Student: Which surface does this minibinder cover on its target, a cupin domain-containing protein from Bacteroidota?

Target: MTMQRKLVHILFLLIISMNANAQQAVARKDLLAVTFDSRAVDNVQAKEITMGAAQRAPLHRHPCPVVGYITEGTLIYQIQGQPAQTLNKGDAFYEPAETEIARFDNASASAPLKFIVFYLSTGEQPLIEILTKASNK

Starting binder: SRDQIRLRLDEEFDNAEELLAWLDSVDQWLPPGEAFDPEGGERIIRLLEEAIETASDEDRPKLEEQLRRWRERLAASQ

The two are predicted to dock like this:
């Protein structure tokens, strides 16, 4: 057996070993787990939303639960009366039904924010209510 | 419609600057052509007309431009 044939056999065995060692299992990453009171859901709408640099959503509320996932950029997210959160690409978020959202802002003065939202809705109710001021109790 | 955005003007604004800041935020969130409730649009128009009556020289052009945009927006939605 020549040196070249031995080297080719060694290289082939290495390639086989590398392929066998490259197997990987399905990976799962928990992004969001929330619980809310039982409710009817008869439709789901998904939107991809892009907010430009420094853009901010107005104070708003959703009649339905909303879940979302950030695909690009950085979000400042605040439920009225709670601390603000900073969320980045790969983070999920939850906007509870009938809950005032005080801040939903692109944190960047120079880059876009992109996210996908899913509205877990019933009937033909509005998906969003834009508010002028936070509720005074 | 399923995509209907509702404008809830349950509170009054203290001054023109507050109204203009709120409208600027709504304009960014509600681009031209997005569906919204016509009654909310009509309330915005009334608020702008009232604000213009007492507007300062600085605020009046901004309020008038918003009024023009909202009249067009409401007309397009009808």
């Amino acid at each position: 057996m020549t040196m070249q044939r031995k080297l080719v056999h060694i290289l082939f065995l290495l390639i086989i070993s590398m392929n066998a060692n490259a197997q990987q299992a399905v990976a799962r990453k928990d992004l969001l787990a929330v619980t809310f009171d039982s409710r009817a859901v008869d439709n789901v709408q998904a939107k991809e939303i892009t907010m430009g640099a420094a853009q901010r959503a107005p104070l708003h509320r959703h009649p339905c639960p909303v879940v979302g996932y950030i695909t690009e950029g950085t979000l400042i997210y605040q439920i009225q009366g709670q601390p603000a959160q900073t969320l980045n690409k790969g983070d999920a978020f939850y906007e509870p039904a009938e809950t005032e959202i005080a801040r939903f802002d692109n944190a960047s003065a120079s880059a876009p924010l992109k996210f996908i939202v899913f509205y877990l809705s019933t009937g033909e109710q509005p998906l969003i209510e834009i508010l002028t001021k936070a509720s005074n109790k | 419609s399923r995509d209907q955005i509702r404008l809830r003007l349950d509170e009054e604004f203290d001054n023109a600057e507050e109204l203009l800041a709120w409208l600027d935020s709504v304009d960014q969130w509600l681009p031209p052509g997005e569906a919204f409730d016509p009654e909310g649009g009509e309330r915005i128009i009334r608020l702008l007309e009232e604000a213009i009556e007492t507007a300062s020289d600085e605020d009046r052009p901004k309020l008038e431009e918003q009024l023009r945009r909202w009249r067009e927006r409401l007309a397009a939605s009808q």

Tutor: Mainly the stretch from Leu127 to Lys133. The binder's first strand pairs with it, while its first helix reaches a hydrophobic patch around the target's Pro58. All structures and binding outcomes here are computed, with no experiment behind them.

Student: What does Ile5Thr do to binding?

Tutor: It enhances predicted binding, making this candidate the incumbent. Threonine keeps isoleucine's strand-friendly branching and still rests against the target's Ile128 and Ile130. The unchanged contacts don't explain the gain.

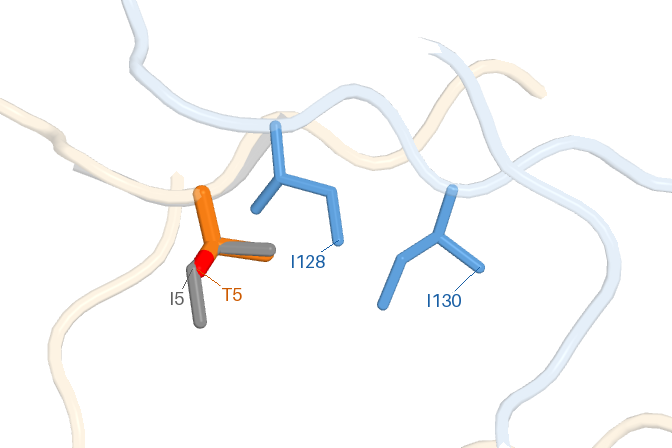
Ile5Thr beside the target's Ile128 and Ile130, with the old side chain gray, the new one orange and target residues blue. Dashes in these pictures mark polar contacts in a single prediction; the discussion ignores those that don't recur across predictions.

Student: Is binding impaired by Leu9Tyr?

Tutor: Yes, severely in the prediction. Both loop residues lie against the target's Thr132, but binder Glu11 and Trp22 lose contact with target Lys133 and Ile130, respectively, while other contacts form. Tyrosine may fit this spot poorly.

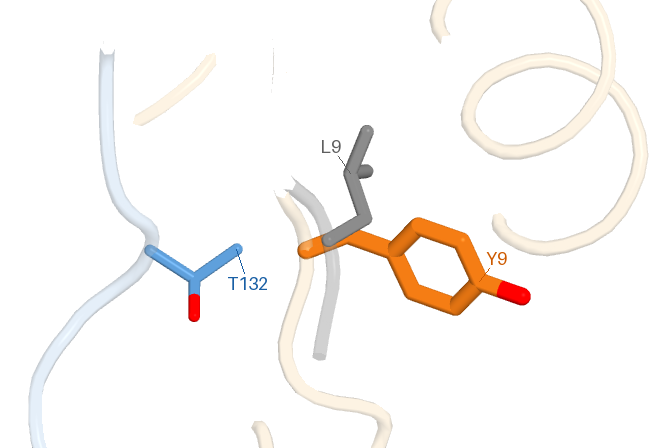
Leu9Tyr beside the target's Thr132.

Student: Does Phe13Gln/Ser25Arg give better affinity than the incumbent?

Tutor: No, predicted affinity is poorer. Glutamine gives up phenylalanine's packing against the target's Thr132. On the helix, arginine keeps serine's contact with target Pro58 but brings positive charge near target Arg56. Either could hurt.

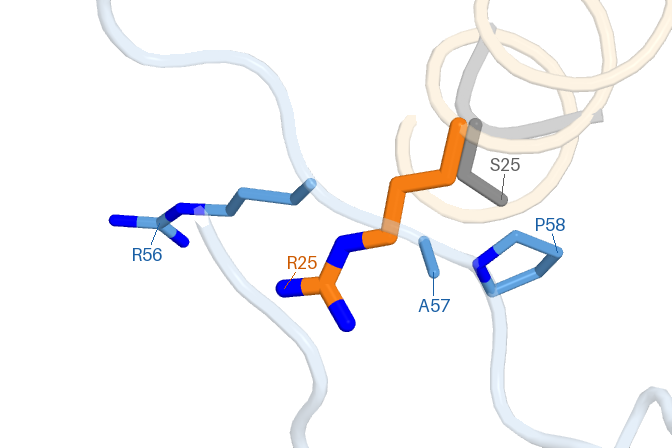
Ser25Arg with the target's Arg56, Ala57 and Pro58.

Student: I'm considering ordering Asp27Asn. Does it bind better or worse?

Tutor: Neither; it is predicted to be about the same, so the incumbent stays. This helix position makes no lasting target contact with or without its charge, though binder Leu30 now reaches target Ile130.

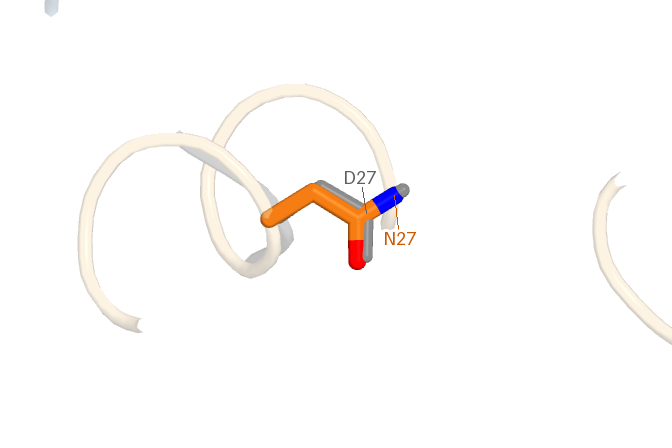
Asp27Asn, with no target residue close enough to draw.

Student: I need at least the incumbent's binding. Does Leu9Arg/Asp10Tyr clear that bar?

Tutor: No, it is predicted to fall far short. Arginine loses leucine's contact with the target's Thr132, position 10 goes from grazing that residue to grazing Lys133, and the binder docks differently. Losing a hydrophobic anchor could contribute, but the substitutions aren't separated.

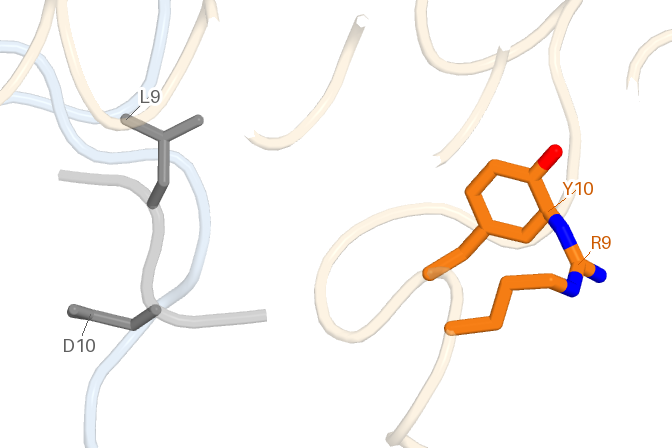
Leu9Arg/Asp10Tyr, with the old binder overlaid on the new pose and no target residue close enough to draw.

Student: Summarise the effect of Leu7Phe/Asp27Asn.

Tutor: Enhanced predicted binding, and both carry forward. Phenylalanine replaces leucine against the target's Ile130, plausibly covering it more fully, while position 27 stays out of contact. Binder Glu11 gains a hydrogen bond to target Thr132, and binder Val26 and Gln28 reach target Pro58 and Gln55. Since Asp27Asn alone is neutral, Phe7 probably deserves the credit.

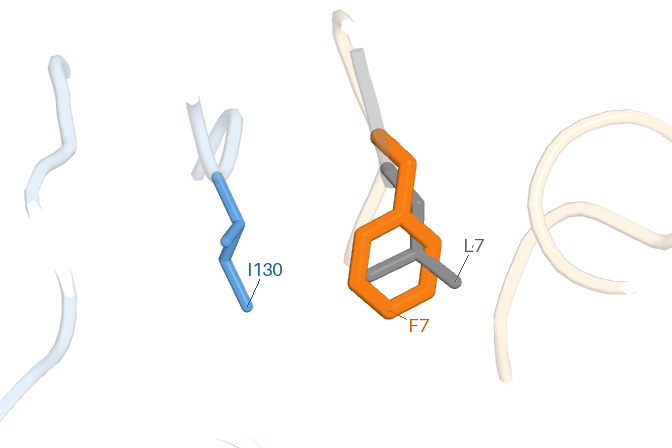
Leu7Phe beside the target's Ile130.

Student: Does Val26Met/Gln28Tyr impair binding?

Tutor: No, predicted binding is preserved, and the incumbent stays. Methionine extends valine's contact with the target's Pro58 to Ile130. Tyrosine, like glutamine, touches target Gln55 and hydrogen-bonds to the Arg56 backbone. Binder Trp22, Ser25 and Trp29 each lose a contact, perhaps offsetting any benefit.

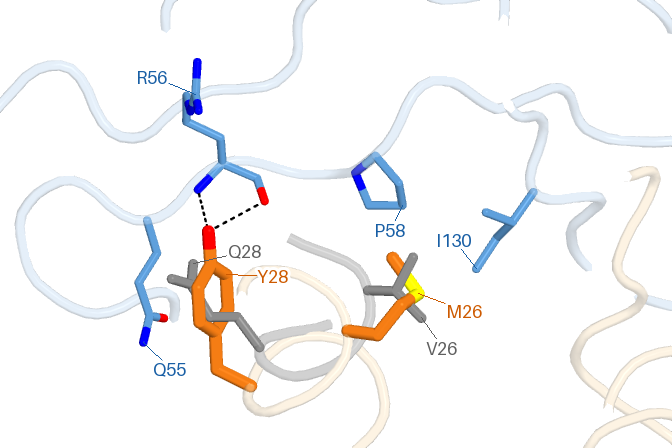
Val26Met/Gln28Tyr with the target's Gln55, Arg56, Pro58 and Ile130.

Student: Does Gln4Arg/Trp29Phe improve affinity?

Tutor: No, modelled affinity is poorer. Glutamine hydrogen-bonds to the target's Gln45 and Lys47 and pairs with its backbone at Leu127 and Ile128; arginine only brushes the surface. Phenylalanine, smaller than tryptophan, gains target Ile130 but no longer reaches Ile49 or Met51. Both losses are plausible causes.

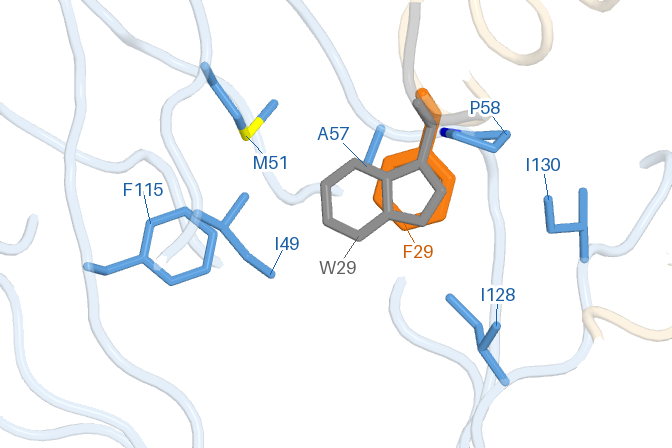
Trp29Phe among target residues including Ile49, Met51, Pro58 and Ile128.

Student: If I order Phe7Tyr, should I expect better or worse binding?

Tutor: Much worse, according to the prediction. The ring still meets the target's Ile130, so the contacts don't reveal why. The added hydroxyl may be costly to bury against a hydrophobic side chain.

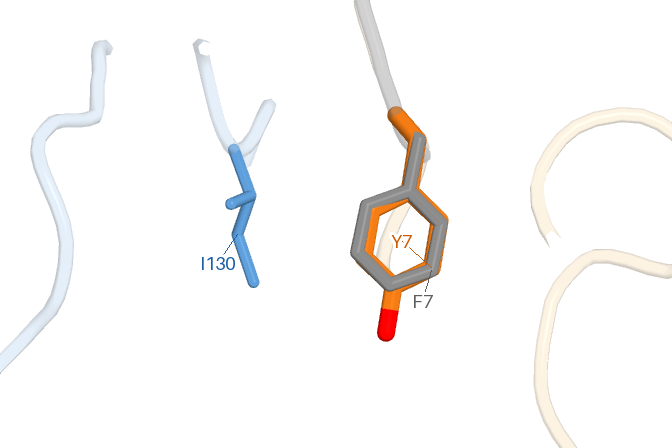
Phe7Tyr beside the target's Ile130.

Student: Does Glu11Arg/Glu12Tyr at least match the incumbent?

Tutor: No, predicted binding falls far short. Both loop positions keep their backbone hydrogen bonds to the target's Thr132 and Lys133, and arginine adds a bond to Ser135. However, two negative charges disappear and a positive one arrives near target Lys133, which may outweigh that addition.

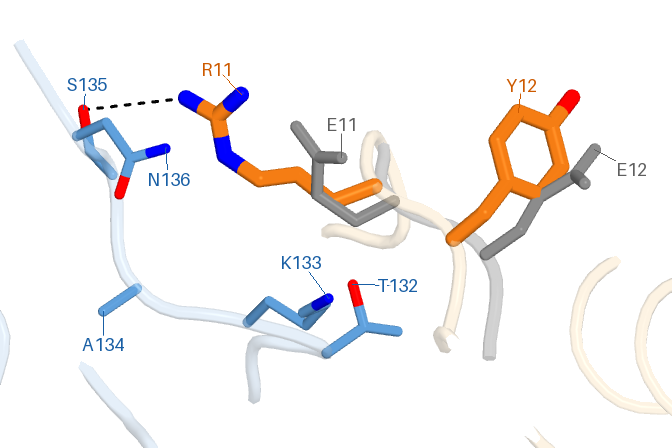
Glu11Arg/Glu12Tyr with the target's Thr132 through Asn136.

Student: What is the consequence of Arg43Glu?

Tutor: Essentially unaltered predicted binding, so it isn't kept. Neither residue on the binder's second helix holds a target contact, which probably explains why reversing the charge matters little.

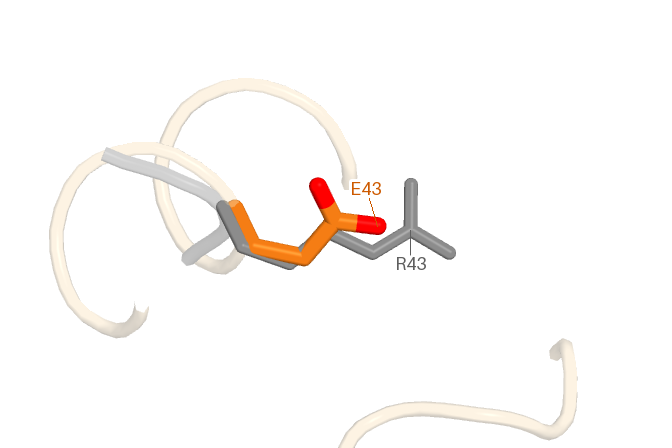
Arg43Glu, with no target residue close enough to draw.

Student: Is binding impaired by Leu9Phe/Arg68Ala?

Tutor: Not at all; predicted binding is enhanced, and this becomes the incumbent. Phenylalanine takes over leucine's contact with the target's Thr132, and binder Arg8 gains a backbone bond there, though binder Trp22 and Val26 lose some packing. Position 68, on the third helix, contacts the target in neither form. Phe9 is the likelier contributor, but isn't isolated. Tyrosine's earlier result may thus reflect its hydroxyl more than its size.

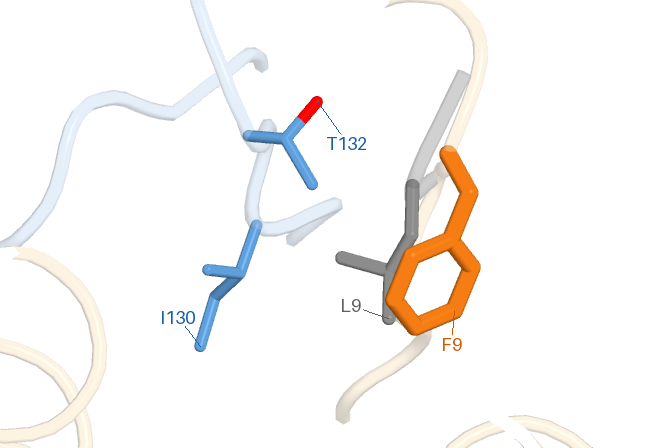
Leu9Phe with the target's Ile130 and Thr132.

Student: Does Arg2Lys/Val26Ala offer better affinity?

Tutor: No, computed affinity is poorer. Arginine grazes the target's Glu124, and valine its Pro58 and Ile130; the shorter replacements keep none of these contacts. Binder Gln28 also leaves target Gln55. These peripheral contacts may add up.

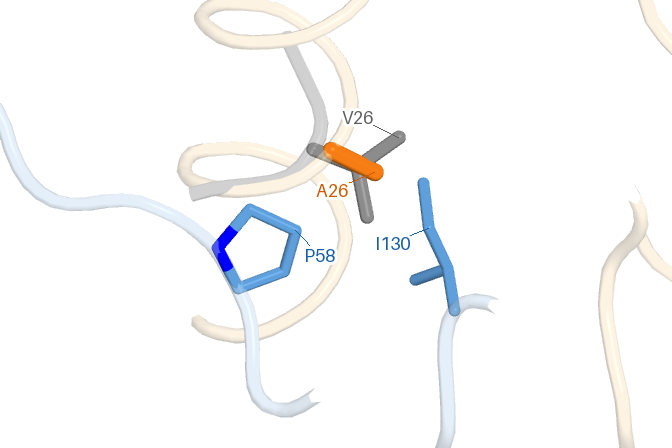
Val26Ala with the target's Pro58 and Ile130.

Student: Would Gln4Arg/Glu11Pro be a better or worse one to order?

Tutor: Worse; predicted binding drops. Arginine again forfeits glutamine's hydrogen bonds, perhaps repelled by the target's Lys47. Proline keeps glutamate's contacts with target Thr132 and Lys133 but removes its charge, and binder Phe9 slips off Thr132. Gln4Arg now appears in two weaker candidates, though never alone.

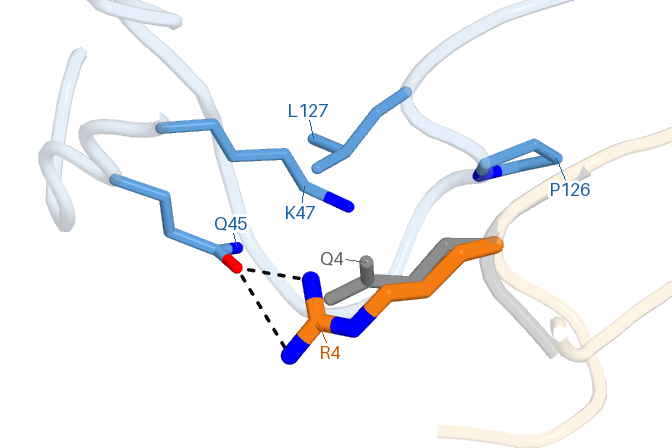
Gln4Arg with the target's Gln45, Lys47, Pro126 and Leu127.

Student: Is Arg6Tyr at least as good as the incumbent?

Tutor: Yes, it roughly matches in the prediction, without replacing it. Both residues lean on the target's Pro126 and make backbone bonds to Ile128 and Ile130, so strand pairing may matter most here. Binder Gln4 loses three hydrogen bonds while binder Arg2 gains bonds to target Asn43 and Gly123, suggesting some room to trade.

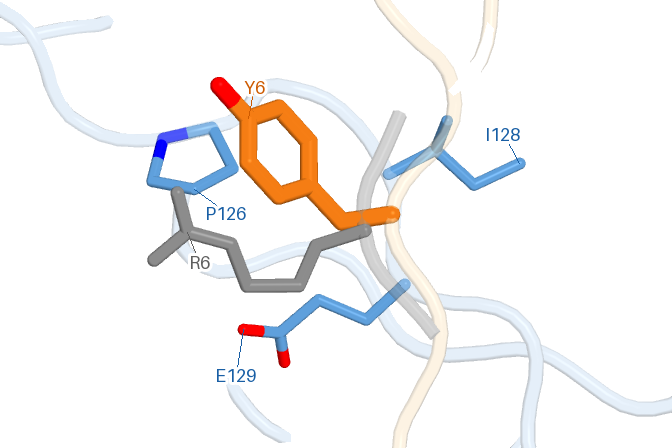
Arg6Tyr with the target's Pro126, Ile128 and Glu129.

Student: How does Arg8Gln/Glu18Asp affect binding?

Tutor: It reduces predicted binding. Glutamine keeps arginine's packing and strand pairing but loses the salt bridge to the target's Glu129. The shorter aspartate loses glutamate's bridge to target Lys133. Together these losses apparently outweigh any relief from removing a positive charge near target Arg61.

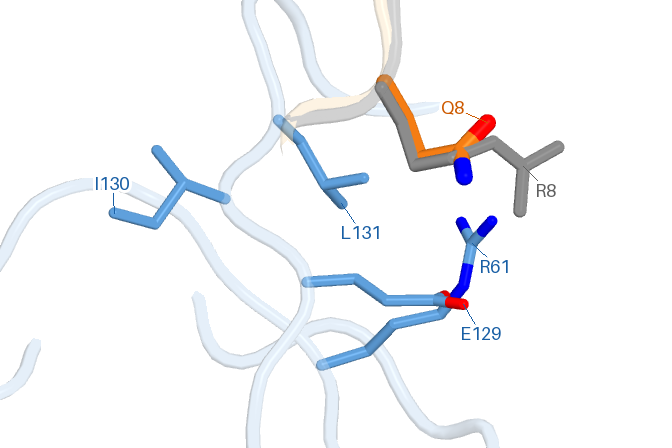
Arg8Gln with the target's Arg61, Glu129, Ile130 and Leu131.

Student: Which design comes out best overall?

Tutor: The one carrying Ile5Thr/Leu7Phe/Leu9Phe/Asp27Asn/Arg68Ala, with a confidently modelled interface and far better predicted binding than the start.

Final binder: SRDQTRFRFDEEFDNAEELLAWLDSVNQWLPPGEAFDPEGGERIIRLLEEAIETASDEDRPKLEEQLARWRERLAASQ

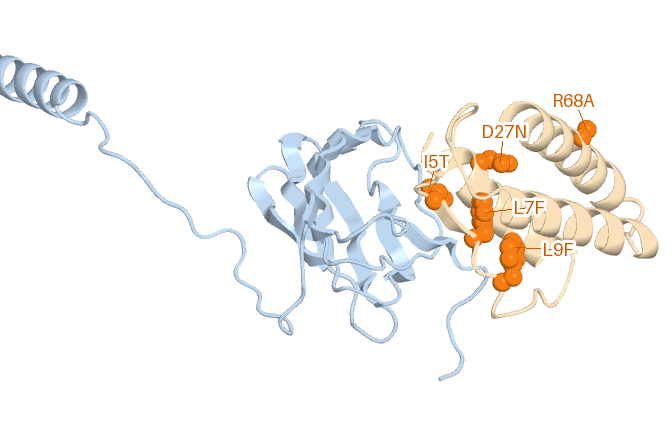
The final complex, with the target pale blue, the binder pale orange and side chains that differ from the start as orange spheres.

Student: So what does this target want from a binder?

Tutor: The predictions favor backbone pairing along the target's Leu127 to Lys133, with threonine at binder position 5 and phenylalanine at 7, against target Ile130. Binder Phe9 and Phe13 supply hydrophobic cover for target Thr132, while binder Trp22 and Trp29 pack from the helix, the latter spanning target Ile49, Met51 and Pro58.

With less certainty, since these positions change only in pairs, they favor keeping binder Gln4 for hydrogen bonding, Arg8 opposite target Glu129, and acidic residues around target Lys133, including the longer Glu18. Binder positions 6, 27 and 43 look tolerant.

The clearest thing to avoid is tyrosine at binder position 7 or 9. Arginine at 4, 9, 11 or 25 is also suspect, as is shrinking the binder's side chains at 26 or 29.